The target is UPF0473 protein GXX53_01210 from Tissierellia bacterium: MRDKIVLLDEMGNEVEFEVVMKFGLDDSDYAVLLPVDDLENEMFLRFEIDENGKPILVPLDEYDKEYEVVKETYEEFKRERLQ

Starting nanobody, numbered sequentially along its chain: QVQLQESGGGLVAAGGSLRLSCAASGNISSDDVMGWYRQAPGKERELVASILLDDKTFYADSVKGRFTISRDNAKNTVYLAMASLKPEDTAVYYCAAELLRIPKSRKSVPDGDAYWGQGTQVTVSS

This is the structural model for those sequences.
Amino acid sequence: MRDKIVLLDEMGNEVEFEVVMKFGLDDSDYAVLLPVDDLENEMFLRFEIDENGKPILVPLDEYDKEYEVVKETYEEFKRERLQ
Amino acid sequence: QVQLQESGGGLVAAGGSLRLSCAASGNISSDDVMGWYRQAPGKERELVASILLDDKTFYADSVKGRFTISRDNAKNTVYLAMASLKPEDTAVYYCAAELLRIPKSRKSVPDGDAYWGQGTQVTVSS
């Protein structure tokens, strides 16, 4: 059973995501979220600590090299699980 | 709407232990950012411990090694195990939940709405 998280959209509506994977890469930790109503639109996020020490998730910019590396890592893990 | 209910507070001797519980109800996942705050008389409310996705935790320096935050997703409940309690831990403890916003840009940190419980008193006697 996979974990879920609720995020708020720009208008304050609650949007439920499934946490499909969490993994570390280099010195960073990442999470992969999947909207429960859009099973082909994964969101890739980095774990960070804000100014107050609180853990937060920050989405990766799909035009950054980091996004490509994280996405490929996720796809590799996903292929291994399906075997 | 989110409702939070704290329990487990009370009077305890220094060196003792307590476990606080926070049951969450409403449209909230137990994997959202959950935390414990405390406020002593005449002081500002301070973050004590926080948890995200069950494995990303923060502890204030004053409680590290003594307090442990954890979650039970099946019960939609977050816990604060407090050990080696000191008189300076005396405060009203509040559970808080934050629903993070989906940011439009990688350059902005998500901002969220906070929900608070009514608080539970912890008193540590000398």

Every effect reported here rests on how a model rates the interface it predicts, so structures and outcomes alike are computed, not measured.

What happens when the binder's CDR3 takes two tryptophans, E98W and D113W?

Prediction: Computed binding goes down. Originally, E98 forms a salt bridge with target K54, and D113 lies against target L8. Losing the charge pair or adding bulk could be responsible, but the mutant cannot be placed reliably. The starting design remains the current lead.

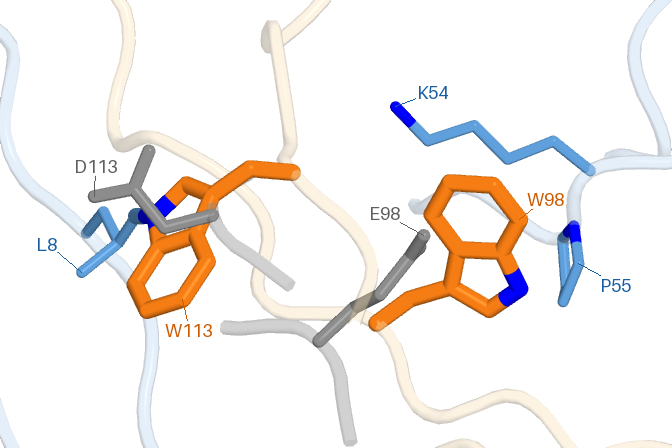
E98W and D113W near target L8, K54 and P55, with old side chains gray, new ones orange and target residues blue. In every panel, a dashed line is a polar contact in that particular model; the text counts only contacts that most of the models share.

How do L100I and R101G, also in CDR3, fare?

Prediction: The modelled interaction gets much weaker. In the current lead, L100 pairs its backbone with target L8, and R101 hydrogen-bonds to the backbone of target D9. A β-branched residue beside a flexible glycine might disturb this arrangement, though the new contacts are uncertain.

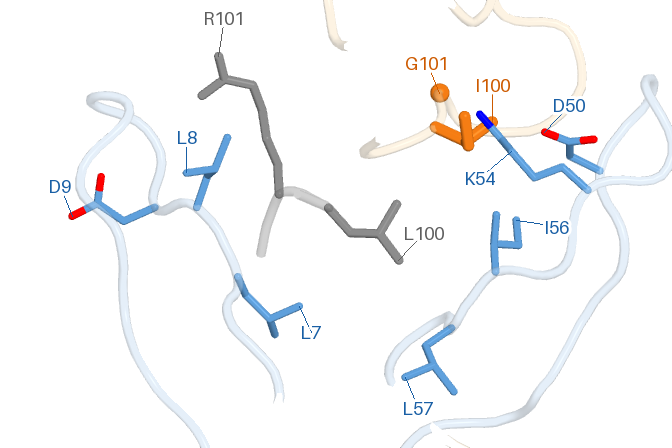
L100I and R101G overlaid on the earlier pose, near target L7, L8, D9 and I56.

What about D32E in CDR1 with V109M in CDR3?

Prediction: Predicted affinity falls. D32 hydrogen-bonds to the backbone of target V6, while V109 only grazes target I56. Both side chains lengthen, but without a dependable pose the cause stays open.

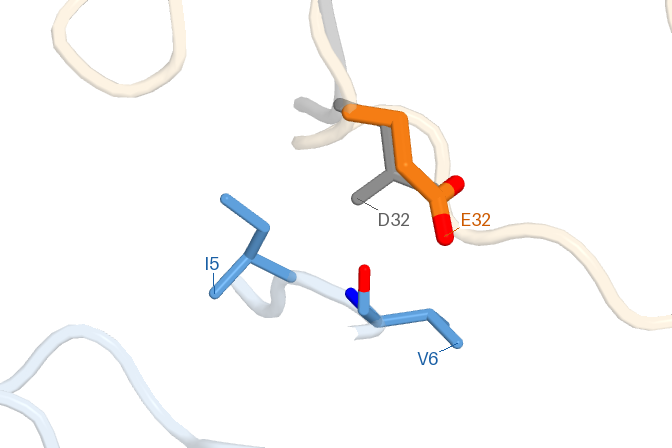
D32E overlaid on the earlier pose, beside target I5 and V6.

What follows from P103L and K104Y in CDR3?

Prediction: Predicted binding is stronger, and this mutant becomes the current lead. P103 rests on target P59; in a shifted pose, L103 meets target E10 and I56 and pairs its backbone with target L57. Y104 gives up lysine's salt bridge to target E10 but hydrogen-bonds to it through the backbone and reaches target P59. Replacing proline frees a backbone NH, which may help the loop pair with the target strand, though neither substitution is tested alone.

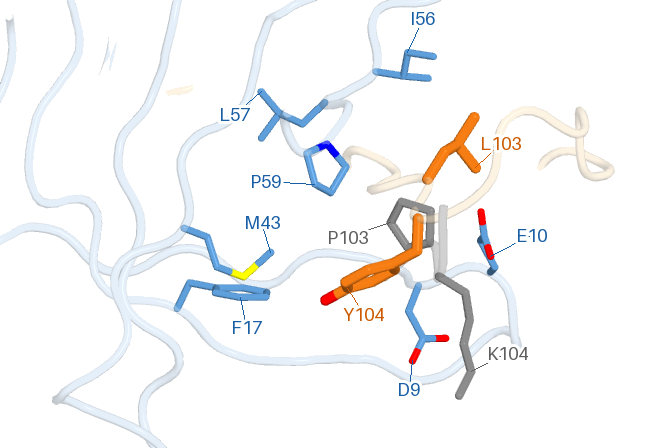
P103L and K104Y among target E10, I56, L57 and P59.

What does S50W do in CDR2?

Prediction: Computed binding goes up sharply, and the substitution is kept. Serine touches only target P55. Tryptophan spreads across target F47, I49 and P55 and hydrogen-bonds to the backbone of target G53. The indole probably suits this patch because it covers nonpolar surface while offering an NH to a backbone carbonyl.

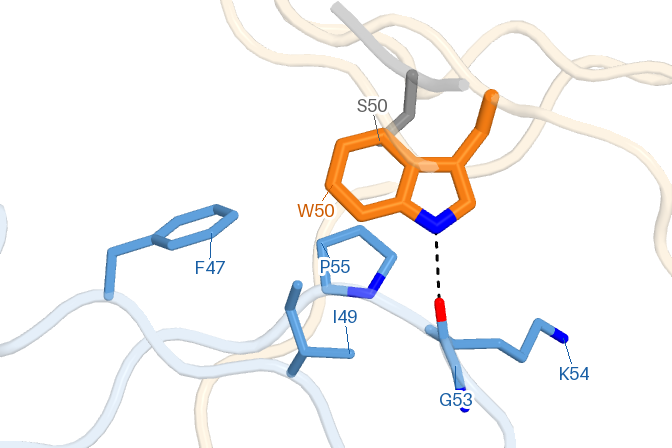
S50W with target F47, I49, G53 and P55.

How does the binder respond to F58L in CDR2 and E98D in CDR3?

Prediction: The predicted effect is strongly negative. L58 keeps phenylalanine's contact with target I49 but not G53, and D98 still pairs with target K54. The pose shifts, separating W50 from target I49 and R101 from target D50. These indirect losses may matter more than the local ones.

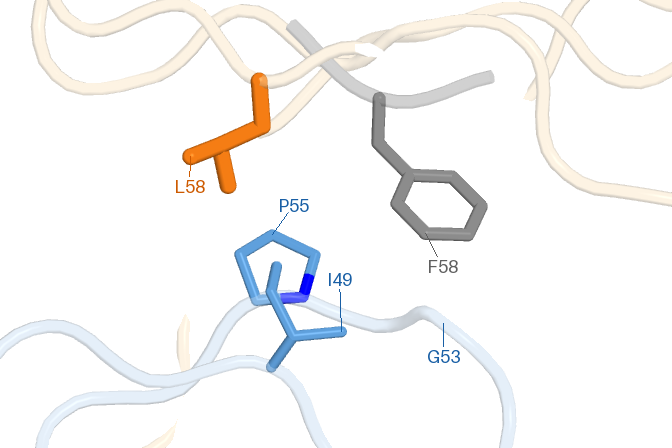
F58L beside target I49, G53 and P55.

What if K56W in CDR2 accompanies R101E?

Prediction: Modelled affinity falls steeply. W56 contacts target K22, A31 and F47 but forfeits lysine's salt bridge to target D29. E101 retains the backbone bond to target L57 while losing arginine's contacts with target D50 and I56. Removing positive charges near two aspartates plausibly suits this acidic target poorly.

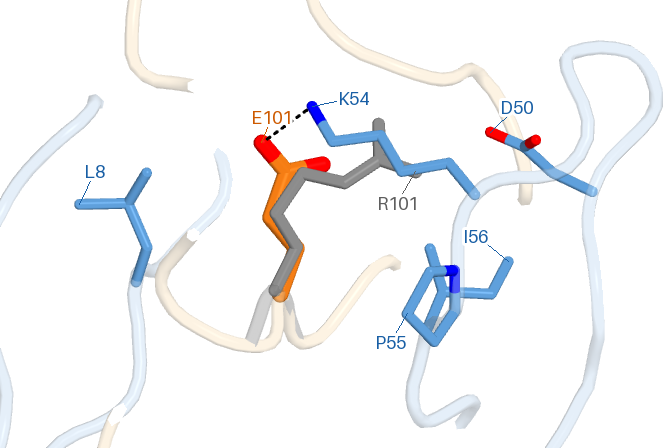
R101E near target L8, D50 and I56.

Where do the CDR3 substitutions R101N and P110S lead?

Prediction: Expected binding is far weaker. Asparagine cannot reproduce the salt bridge from R101 to target D50, and P110, though lacking a stable target contact, may stiffen the loop. The mutant's placement is too uncertain to confirm either idea.

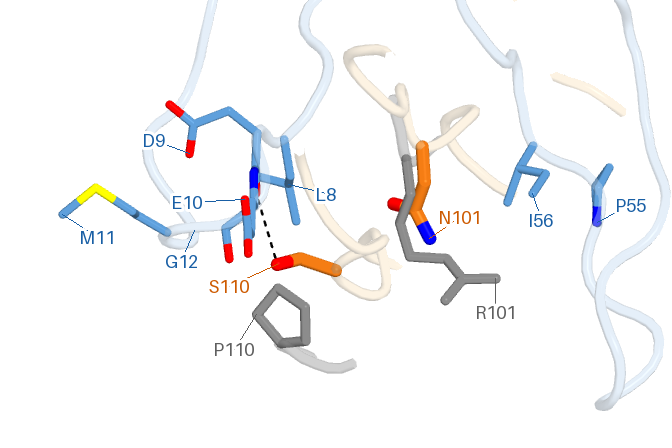
R101N and P110S with target L8, D9, E10 and I56.

What comes of changing the CDR2 rings through W50Y and F58H?

Prediction: The modelled interaction weakens greatly. Y50 still meets target I49 and P55 but loses target F47 and the hydrogen bond to G53. H58 keeps target I49 and leaves G53. The smaller ring at position 50 may cover the patch incompletely, although the two effects are not separated.

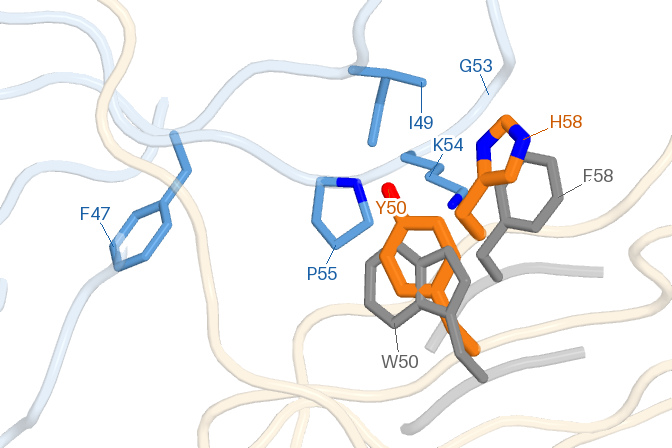
W50Y and F58H with target F47, I49, G53 and P55.

What is the effect of K56D together with L103Y?

Prediction: Computed binding drops a long way. Aspartate puts a negative charge where K56 pairs with target D29, and tyrosine adds bulk where L103 meets target E10 and I56. Repulsion and crowding are both possible, but no trustworthy pose emerges.

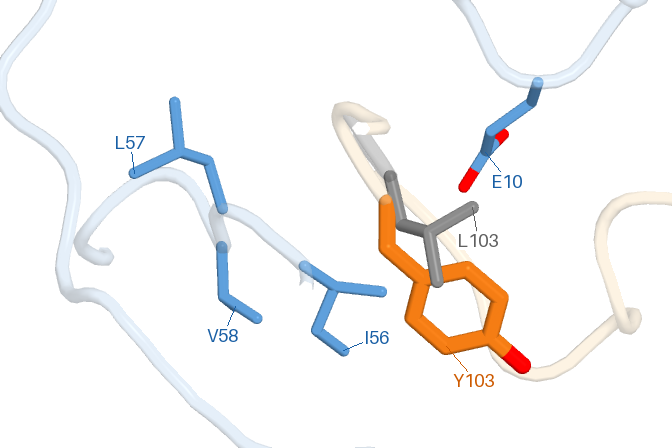
L103Y near target E10, I56, L57 and V58.

How do two asparagines, D31N in CDR1 and F58N in CDR2, perform?

Prediction: Predicted affinity rises, and both enter the current lead. N31 loses aspartate's contact with target I5, while N58 keeps target I49 but not G53. Elsewhere, S30 gains target V6 and L52 gains target P55. The local contacts do not explain the gain, since L58 and H58 keep the same partner in mutants that fare much worse.

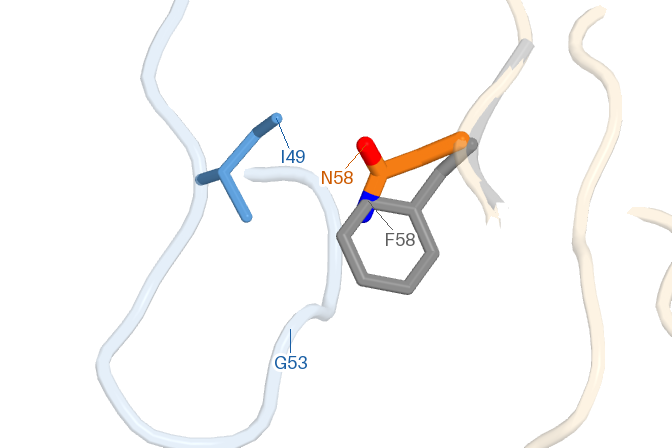
F58N beside target I49 and G53.

What results from R101Y with L103A?

Prediction: The predicted effect is positive, so both are carried forward. Y101 gives up the salt bridge to target D50 but adds target D9 and E10 to its contacts with L8 and I56. A103 sheds leucine's contacts with target E10 and I56, and both positions keep their backbone bonds to target L57. The small alanine may make room for the ring.

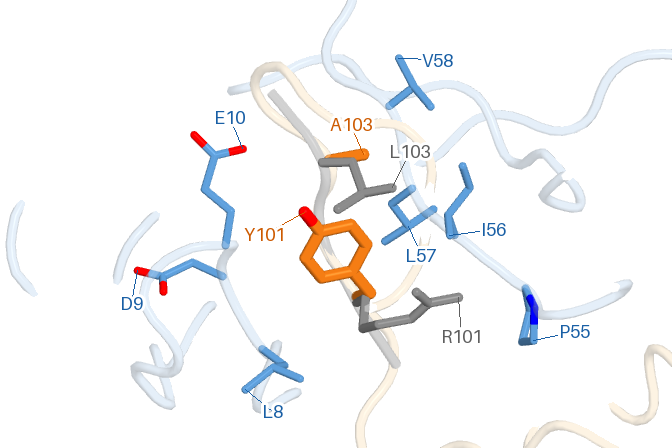
R101Y and L103A among target L8, D9, E10, I56 and L57.

What happens with two serines, W50S and Y101S?

Prediction: Predicted binding is much weaker. S50 makes no lasting contact with the patch around target F47. S101 preserves the backbone bond to target L57 but loses target L8, D9, E10 and I56. Backbone pairing apparently cannot make up for the lost side-chain coverage.

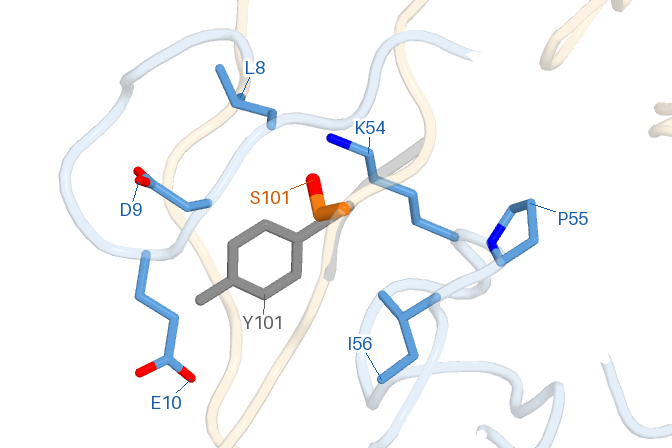
Y101S near target L8, D9, E10 and I56.

How do E98Y and Y104F affect the complex?

Prediction: Computed binding goes down. F104 sits against target M43 and P59 just as tyrosine does, whereas Y98 trades the salt bridge with target K54 for a glancing touch. The lost charge pair is the likelier cause, though it is not isolated.

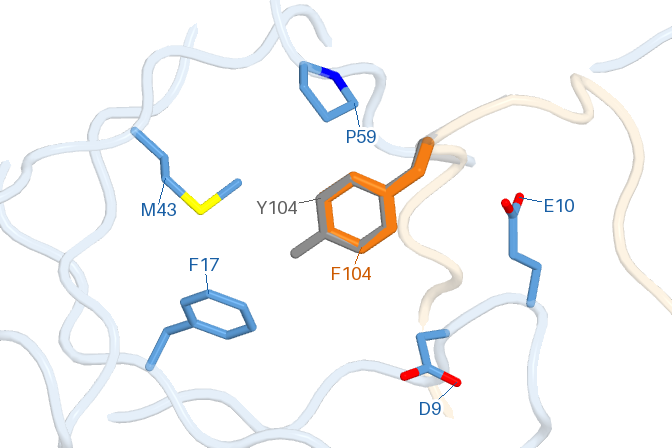
Y104F with target E10, F17, M43 and P59.

What does K107L do in CDR3?

Prediction: Modelled affinity falls sharply. Although close to the positive target R46, K107 forms a salt bridge with target E48 and lies along target I56 and V58. Leucine holds none of these contacts. The site seems to need both lysine's long aliphatic stem and its charged tip.

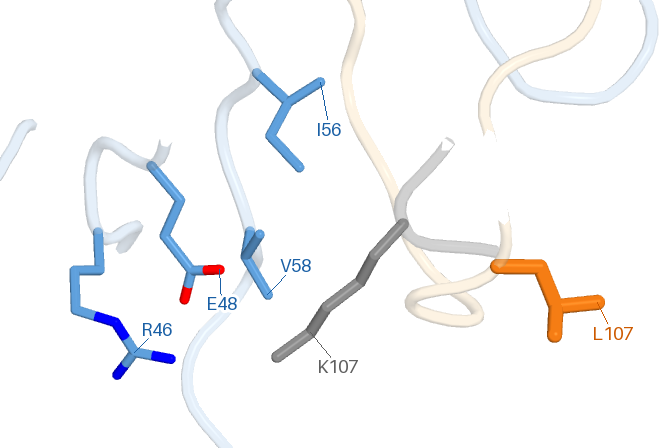
K107L near target R46, E48, I56 and V58.

What about W50S on its own?

Prediction: The modelled interaction gets far weaker. Serine loses the contacts with target F47, I49 and P55 and the hydrogen bond to target G53. This mirrors the earlier S50W result and indicates that the indole matters even with Y101 present.

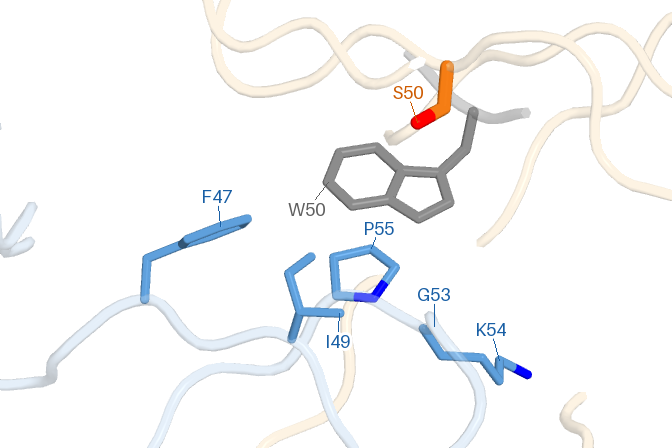
W50S with target F47, I49, G53 and P55.

How do R106F and P110D in CDR3 turn out?

Prediction: The predicted effect is large and negative. R106 only brushes target E10, as P110 does target L8, and neither replacement finds a stable partner. However, L100 loses its backbone bond to target L8, and Y101 leaves target D9 and E10. This suggests that residues with little direct contact can still shape the loop.

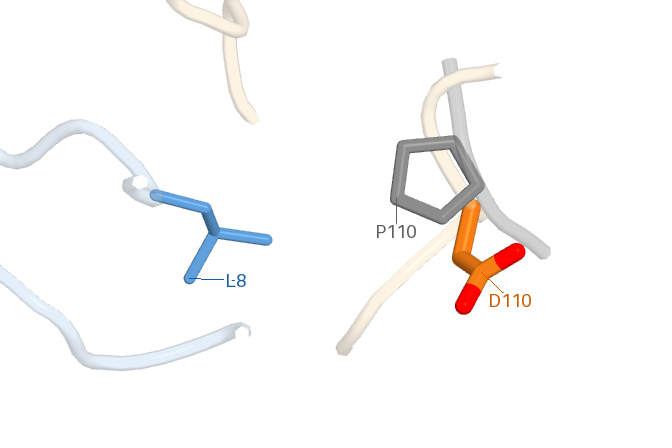
P110D beside target L8.

What changes with Y101L?

Prediction: Expected binding is weaker. Leucine keeps target L8, D9 and I56 and the backbone bond to target L57, but misses target E10. Binder V109 also loses target D50 and K54. Tyrosine's longer, flatter side chain probably fills this site better.

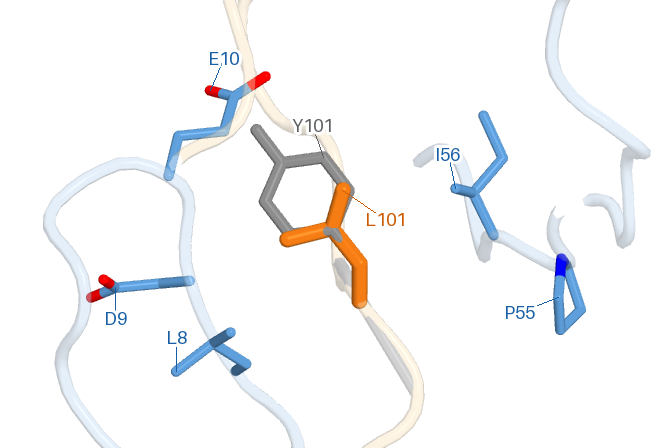
Y101L near target L8, D9, E10 and I56.

The best design overall carries D31N, S50W, F58N, R101Y, P103A and K104Y, and its predicted binding is far stronger than that of the starting nanobody: QVQLQESGGGLVAAGGSLRLSCAASGNISSNDVMGWYRQAPGKERELVAWILLDDKTNYADSVKGRFTISRDNAKNTVYLAMASLKPEDTAVYYCAAELLYIAYSRKSVPDGDAYWGQGTQVTVSS

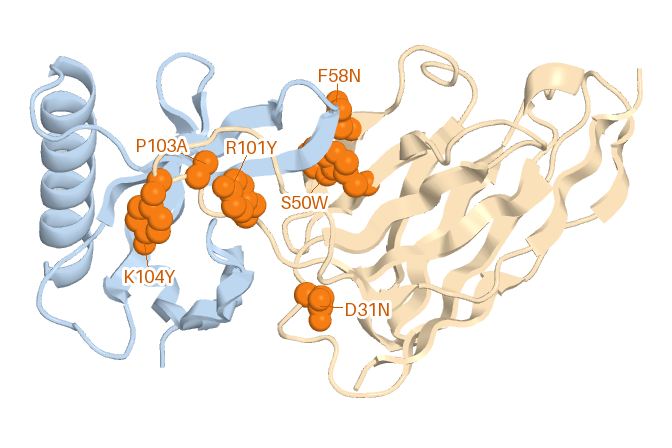
The final complex, with the target pale blue, the binder pale orange and side chains that differ from the start as orange spheres.

The predictions favor a binder whose CDR3 backbone, at positions 100 to 103, pairs with the target strands at L8 and L57. The clearest side-chain preference is tryptophan at binder position 50, covering target F47, I49 and P55 and bonding to G53. Tyrosine is preferred over leucine at 101, alongside a small residue at 103 and an aromatic ring at 104 against target M43 and P59.

Around this core, the predictions favor complementary charges: binder K107 with target E48 and, on evidence from double mutants only, binder K56 with target D29 and binder E98 with target K54. Binder position 58 need not be aromatic. The changes they disfavor are shrinking W50, removing those charged partners, and disturbing the CDR3 backbone pairing, even through positions that hardly meet the target.